The target is a MerR HTH family regulatory protein from Flavobacteriales, possibly a single domain of it. The site is mostly helical, with a few loop residues, and mixes hydrophobic and polar side chains. The binder is a nanobody (VHH).

Target sequence: MNERISIEEIIRIYKIDHSFLDQLIDLELLHPETDNRIRYIIYEELPHLERFANWHYDLDINLPGIEIIHRLLNQLEDLKNQNRRLLQNVSKFENWEDAEI

Starting nanobody: EVQVVESGGGLVQPGGSLRLSCAASGFDISGENSRVAWYRQAPGNQHERVAIIVGSGITVYRDSVKGRFTISRDNAKNTGYLQMNSLKSEDTAVYYCATGERFFRGGRGGKEYWGQGTQVTVSS

Predicted structure:
């Protein structure tokens, strides 16, 4: 069972505007679960919320800016993963005699 | 225990300069999730954020002080600074330093620690 926190608890604990959370959900930057008419954010998404809130409240970045930065960071992560896989392939070629089957 | 102490306020003529200091103890202002912010409050007004510096070194300024004020920190001294140049009468206020951690995983929001303030008066 994934741990989760309700939208109301997020607002109370983090002092985040309800409208900001709603905009993140509308832009599909957060994906709440609904259970018994209550909306929840699963704990796996809390680091994303924390990042978006820090950009918005500390750095004055608006919602379109948050969306663009998030997409660029995802693209960067994809490229880093691709680079890592390519380096692993070179390593396997250089040590192919060590294969264990 | 966390303590935040501001200093460096005083009386200065318009066009003058002051450097405010924010000495923190019990909290590491250099952490990746930390922030240091300066606020000010003039009589009859609500307090307003003047500048912030976050763990990555990024800074944001209120429009009315851009180009005149510079926020910085010295991690070795665990101290934040606000360099205030080209001071105007409208900069007269009590200046507060607020420091703390940004948001945390697991629903524990950042706690903000405030000093008692230092008076800045710009008067001819």
């Amino acid at each position: 069972m994934n741990e989760r926190i309700s939208i109301e608890e997020i607002i109370r604990i983090y002092k985040i505007d309800h409208s900001f959370l709603d905009q993140l959900i509308d832009l599909e930057l957060l994906h709440p679960e609904t259970d018994n008419r209550i909306r929840y954010i699963i704990y796996e998404e809390l680091p994303h919320l924390e990042r978006f809130a820090n950009w918005h409240y500390d750095l004055d970045i608006n919602l379109p800016g948050i969306e663009i930065i998030h997409r660029l960071l995802n693209q960067l992560e994809d490229l880093k993963n691709q680079n890592r896989r390519l380096l692993q392939n070179v390593s396997k070629f250089e040590n192919w005699e060590d294969a264990e089957i | 225990e966390v303590q935040v102490v501001e200093s460096g306020g005083g009386l200065v003529q318009p066009g003058g300069s002051l450097r405010l200091s924010c000495a923190a103890s019990g909290f590491d202002i250099s952490g990746e999730n930390s922030r240091v912010a300066w606020y000010r409050q003039a009589p009859g007004n609500q307090h307003e954020r003047v500048a912030i510096i976050v763990g990555s070194g990024i800074t944001v300024y209120r429009d009315s002080v851009k180009g005149r004020f510079t926020i910085s920190r010295d991690n070795a001294k665990n101290t934040g600074y606000l360099q205030m140049n080209s001071l105007k009468s409208e900069d007269t206020a009590v200046y507060y330093c607020a420091t703390g951690e940004r948001f945390f995983r697991g629903g524990r929001g950042g706690k903000e620690y405030w000093g008692q303030g230092t008076q800045v008066t710009v008067s001819s």

Numbering runs sequentially along each chain and follows no antibody scheme. All structures and binding outcomes here are computed, not measured.

## Candidate 1: E32D, R35F, G107F

The starting design is the first running best, and adding E32D, R35F and G107F gives a poorer predicted binder. Beforehand, the binder's Arg35 in CDR1 forms a salt bridge with target Asp58, its Gly107 in CDR3 makes a backbone hydrogen bond to target Tyr14, and its Glu32 has no lasting contact. The variant cannot be placed reliably, so its contacts are unknown. Phenylalanine cannot form a salt bridge, which is one plausible cause.

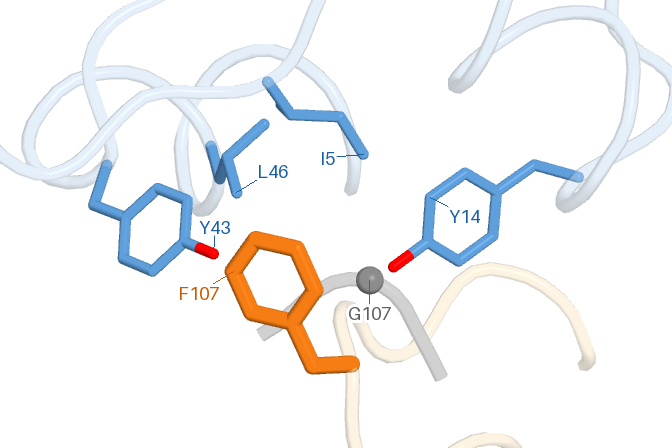
G107F near target Ile5, Tyr14, Tyr43 and Leu46, with the old residue in gray, the new side chain in orange and target residues in blue. In every panel, a dashed line is a polar contact in that particular model; the text counts only contacts that most of the models share.

## Candidate 2: V54Y, I58L

With V54Y and I58L, the design ranks far lower. The original CDR2 residues, Val54 and Ile58, both rest against target Leu59, and no dependable binding mode emerges once they change. These compact, branched side chains may fit around the leucine in a way that a bulky ring or shifted branch cannot.

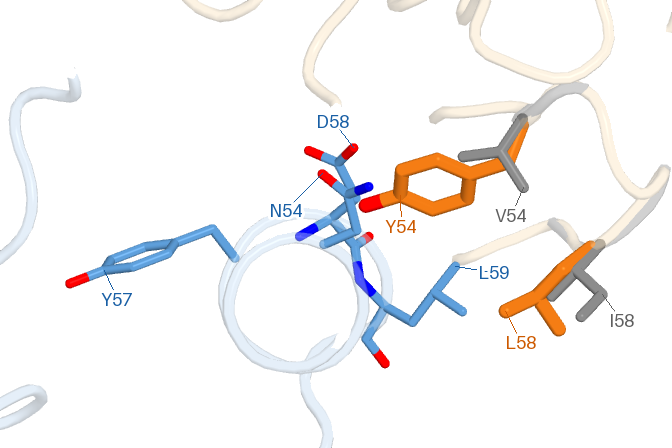
V54Y and I58L, laid onto the earlier pose, near target Tyr57, Asp58 and Leu59.

## Candidate 3: V54K, G107N

The pair V54K and G107N is strongly disfavored by the calculation. Lysine brings a charge where valine met target Leu59, and asparagine restricts the backbone that bonded to target Tyr14. The new complex is too uncertain to read, but a charge on a hydrophobic contact is probably costly.

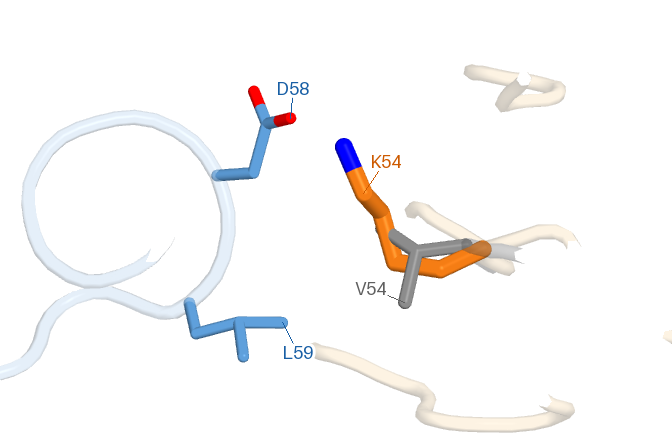
V54K, laid onto the earlier pose, beside target Asp58 and Leu59.

## Candidate 4: R35H, G109Y

Combining R35H with G109Y yields a much poorer predicted binder, with no trustworthy placement. Histidine is shorter than arginine and mostly neutral, so it is unlikely to keep the salt bridge to target Asp58. Tyrosine may also crowd a spot where the binder's Gly109 only grazed target Ile13 and Tyr14.

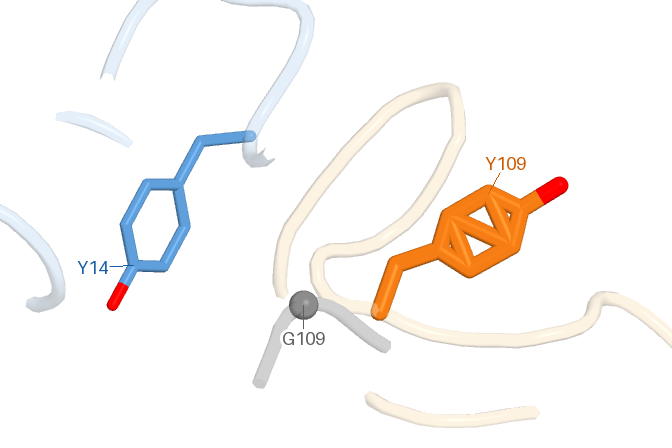
G109Y beside target Tyr14.

## Candidate 5: F104L, G107F

F104L and G107F leave the ranking about level, and neither is kept. The binder's Phe104 brushed target Tyr14 and Glu50, and leucine is similarly loose beside Glu50 and Asn54. Binder position 107 trades its hydrogen bond for packing against target Ile5 and Leu46. Since G107F is tolerated here, suspicion in candidate 1 shifts toward R35F.

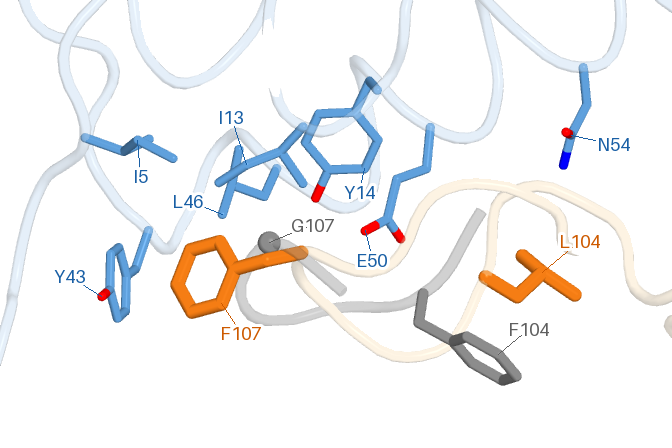
F104L and G107F among target Ile5, Tyr14, Leu46, Glu50 and Asn54.

## Candidate 6: D28S, R105G, G107L

Together, D28S, R105G and G107L are computed to be roughly neutral. Binder position 28 stays off the target, and Gly105 retains the hydrogen bond to target Glu50, which runs through the backbone. The binder's Leu107 only skims target Tyr14 and Tyr43, giving up glycine's hydrogen bond, and its Arg102 no longer lies against target Asn54. Those lost contacts appear to matter little here.

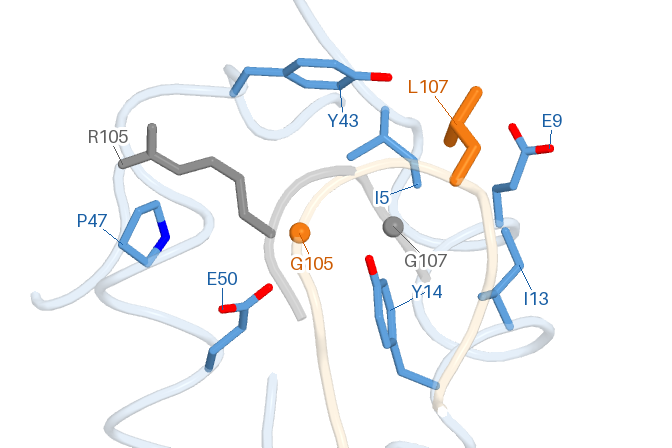
G107L and R105G near target Tyr14, Tyr43 and Glu50.

## Candidate 7: V54R, R102N, G107F

The candidate carrying V54R, R102N and G107F ranks far below the running best. It removes the arginine that packed against target Asn54 and paired with Asp58, and it puts a long, charged side chain at the contact with target Leu59. Without a credible model of the complex, either could be responsible, although the second echoes candidate 3.

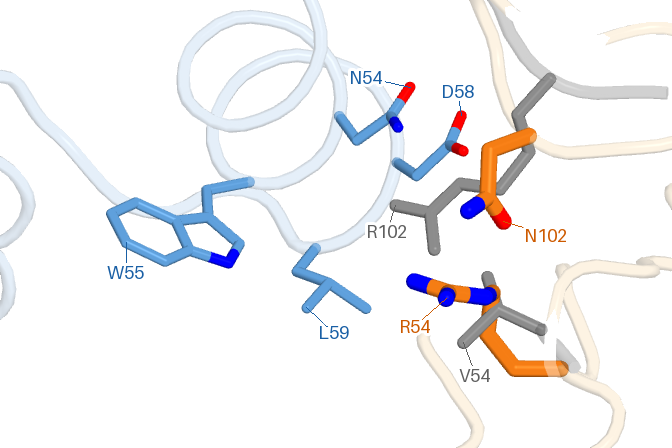
R102N and V54R near target Asn54, Asp58 and Leu59.

## Candidate 8: V54Y, R108I

V54Y with R108I is computed to be highly unfavorable, and the variant finds no convincing position on the target. The binder's Arg108 had only a glancing contact with target Tyr14, whereas its Val54 sat against target Leu59. V54Y is shared with candidate 2, making the large ring the likelier problem.

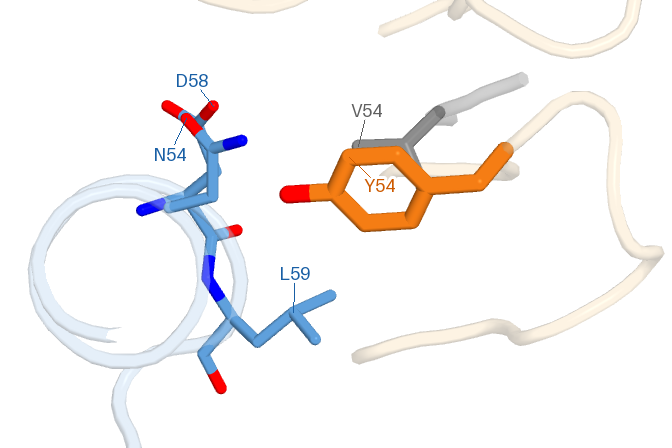
V54Y beside target Asn54, Asp58 and Leu59.

## Candidate 9: N33D, R105G

After N33D and R105G the ranking is essentially unchanged, so the starting design remains the running best. Binder position 33 has no stable contact in either form. At position 105, the backbone hydrogen bond to target Glu50 fades to a light touch, suggesting that this bond contributes little.

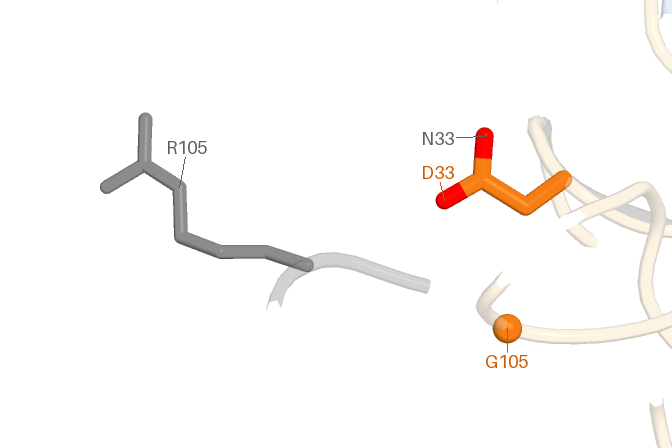
R105G and N33D, with the old binder laid onto the new pose and no target residue close enough to draw.

## Candidate 10: V36M, R102S, F104W

Introducing V36M, R102S and F104W produces a far better predicted binder, which becomes the running best. Where Phe104 only brushed the surface, the binder's Trp104 packs against target Tyr14, Ile16, Leu46, Leu49 and Glu50 and makes a backbone hydrogen bond to Asn54. A broad indole ring plausibly suits this largely hydrophobic patch. The binder's Ser102 gives up arginine's salt bridge and scarcely reaches target Asn54 and Asp58, while position 36 remains out of contact.

Other binder residues adjust too. Phe103 leaves target Tyr14, meets Tyr57 and gains a backbone hydrogen bond to Asp58. The binder's Arg105 gains a salt bridge with target Glu50, and framework Arg49 loses its bond to the backbone of target Tyr57. No single mutation can be credited.

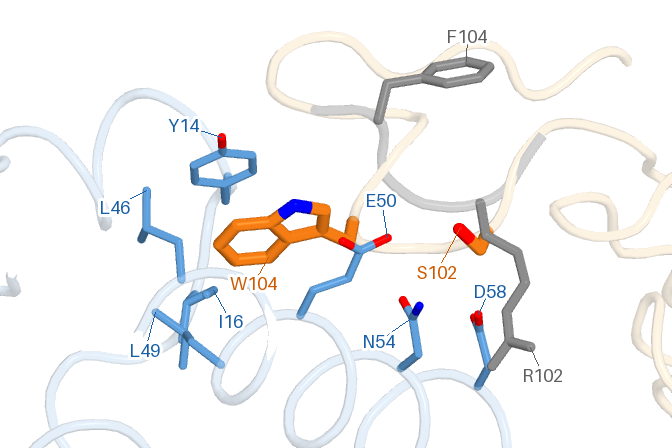
F104W and R102S, with the old binder laid onto the new pose, among target Tyr14, Ile16, Leu46, Leu49, Asn54 and Asp58.

## Candidate 11: S102R, W104F

The reversions S102R and W104F rank far lower than the new running best. The binder's Arg102 regains target Asn54 and its salt bridge with Asp58. Its Phe104 covers much of the tryptophan's patch, touching target Ala53 but missing Leu46. Met36 is still in the binder, so V36M alone does not explain the earlier gain, which evidently needs serine, tryptophan or both.

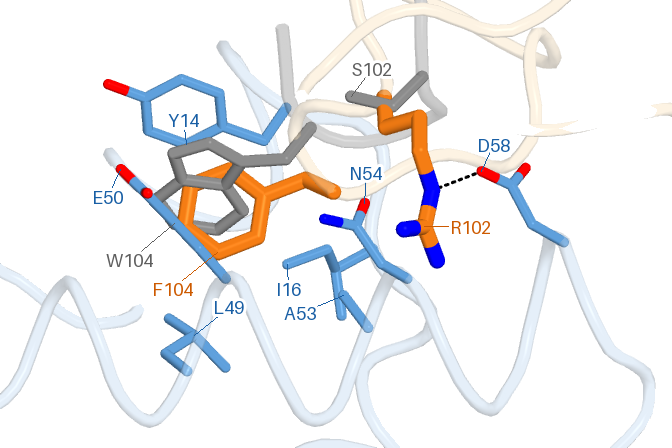
W104F and S102R among target Tyr14, Ile16, Leu49, Ala53, Asn54 and Asp58.

## Candidate 12: S102V, R108H

S102V plus R108H is disfavored by the calculation. The binder's Val102 presses on target Asn54, which serine hardly reached. In the running best, Arg108 makes a backbone-to-backbone hydrogen bond with target Ile13 and lies along Lys15, while histidine here only grazes them. Either the looser contact or the added bulk at 102 could account for the drop.

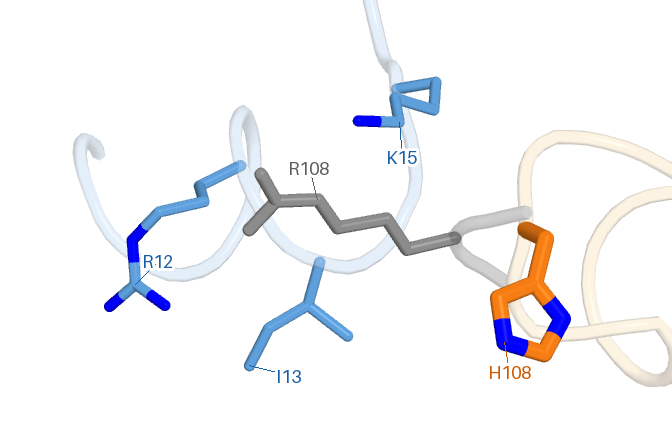
R108H near target Arg12, Ile13 and Lys15.

## Candidate 13: R108H, K111F

With R108H and K111F the design ranks higher, and both mutations are carried forward. The binder's His108 gives up arginine's bond to target Ile13 but settles against Tyr14 and Lys15, where a mostly neutral ring may suit aromatic and positive neighbors. Binder position 111 has no steady contact before or after, so contacts cannot explain any part it plays. Valine now looks the likelier liability in candidate 12, though neither candidate isolates R108H.

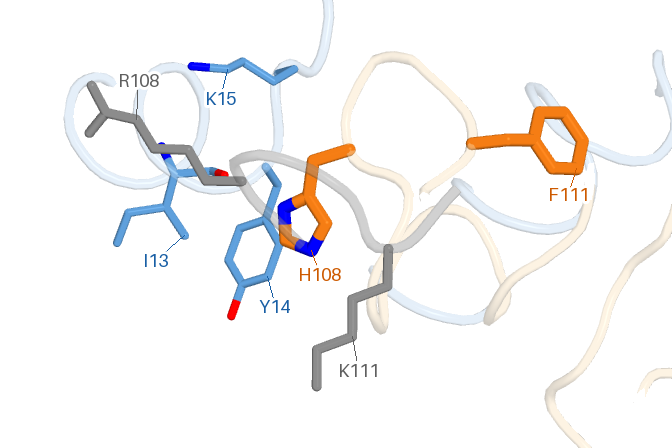
R108H and K111F, with the old binder laid onto the new pose, and target Ile13, Tyr14 and Lys15.

## Candidate 14: R35F, S102R, H108R

R35F, S102R and H108R make a much poorer predicted binder, whose placement is unresolved. The mutations remove Arg35's salt bridge to target Asp58, the small serine near target Asn54, and the histidine against target Tyr14 and Lys15. Arginine at binder position 102 paired with Asp58 in earlier designs, yet it does not rescue this combination.

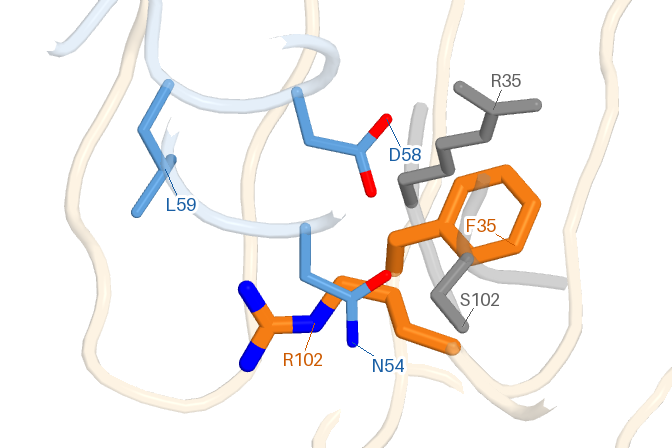
S102R and R35F near target Asn54, Asp58 and Leu59.

## Candidate 15: R35N, H108S

Pairing R35N with H108S is heavily disfavored by the calculation, and no reliable complex results. Asparagine lacks the charge and reach that arginine offered target Asp58, and serine has little surface to lay against target Tyr14 and Lys15. Polarity alone may be insufficient at binder position 35, although the two effects cannot be separated.

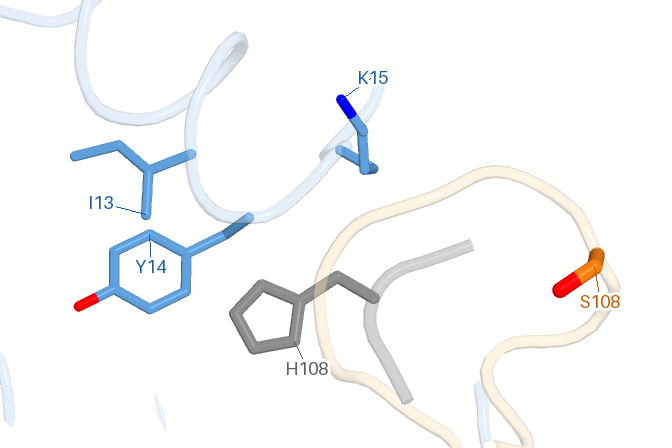
H108S, laid onto the earlier pose, near target Ile13, Tyr14 and Lys15.

## Candidate 16: S102L, W104L, R105K

The set S102L, W104L and R105K ranks far lower. The binder's Leu104 meets target Tyr14, Ile16 and Ala53 but loses Leu46, Leu49 and Glu50. A backbone bond to target Asn54 now comes from Leu102 instead of position 104, and the binder's Lys105 fails to keep the salt bridge with target Glu50 despite its charge. Binder Phe103 also loses target Ile16 and Ala53, and binder Ile58 loses target Leu59, suggesting a general loosening.

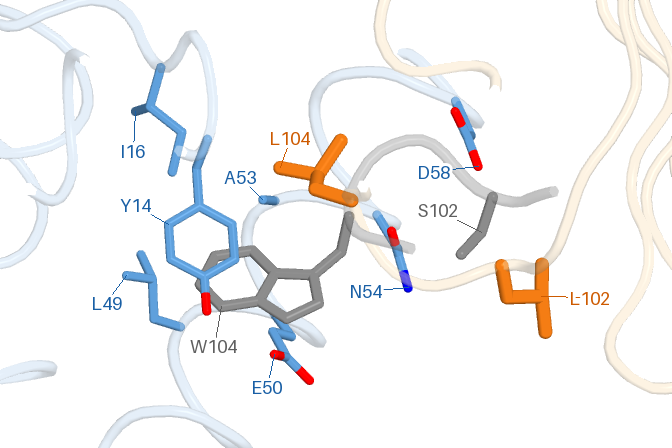
W104L and S102L among target Tyr14, Ile16, Ala53 and Asn54.

## Candidate 17: V54R, W104Y, H108L

V54R, W104Y and H108L are computed to be very unfavorable, and the new contacts cannot be assigned with confidence. A charge again replaces the valine beside target Leu59, a smaller ring replaces tryptophan on the hydrophobic patch, and leucine replaces the histidine against target Tyr14 and Lys15. Any of these may contribute.

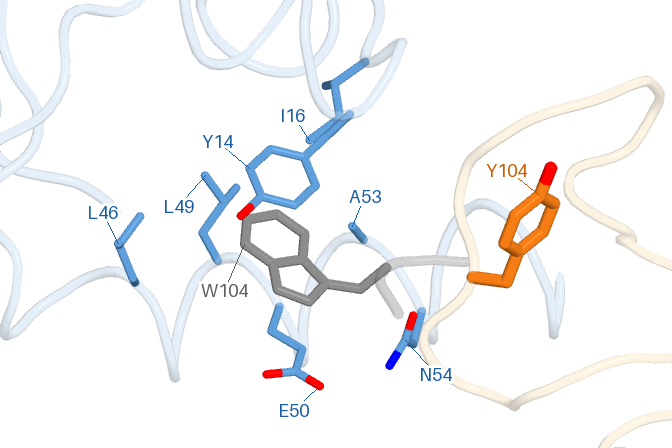
W104Y, laid onto the earlier pose, among target Tyr14, Ile16, Leu46 and Leu49.

## What the target wants

The overall best is candidate 13, carrying V36M, R102S, F104W, R108H and K111F. It ranks far higher than the start, and its predicted interface is moderately confident.

Final nanobody: EVQVVESGGGLVQPGGSLRLSCAASGFDISGENSRMAWYRQAPGNQHERVAIIVGSGITVYRDSVKGRFTISRDNAKNTGYLQMNSLKSEDTAVYYCATGESFWRGGHGGFEYWGQGTQVTVSS

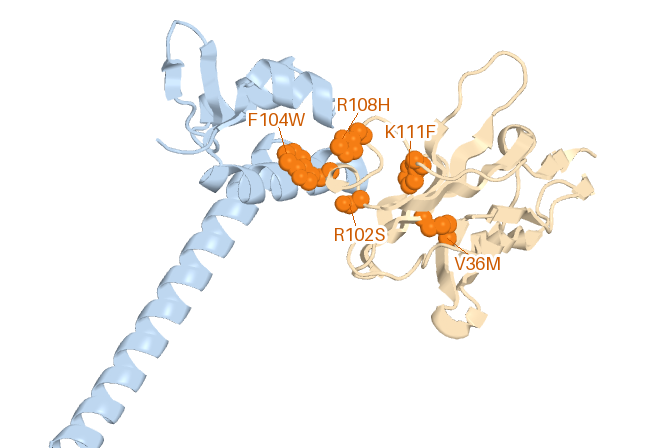
The whole final complex, with the target pale blue, the binder pale orange and side chains that differ from the start as orange spheres.

The predictions favor an aromatic CDR3, with Trp104 spanning target Tyr14, Ile16, Leu46 and Leu49, and Phe103, never varied, against target Ile16, Ala53 and Tyr57. The favored loop also has a small serine at 102 and a histidine at 108, the latter beside target Tyr14 and Lys15. Arginines answer the acidic residues: binder Arg35, Arg49 and Arg105 pair with target Asp58, Asp60 and Glu50, respectively. In CDR2, the compact hydrophobic Val54, Ile58 and Val60 gather around target Leu59, while the binder's Ile52 lies against target Asp58.

The predictions disfavor designs that replace the binder's Arg35, put a bulky or positive side chain at 54, shrink Trp104 or enlarge Ser102. Because these mutations always come with others, each preference is an inference from a recurring pattern.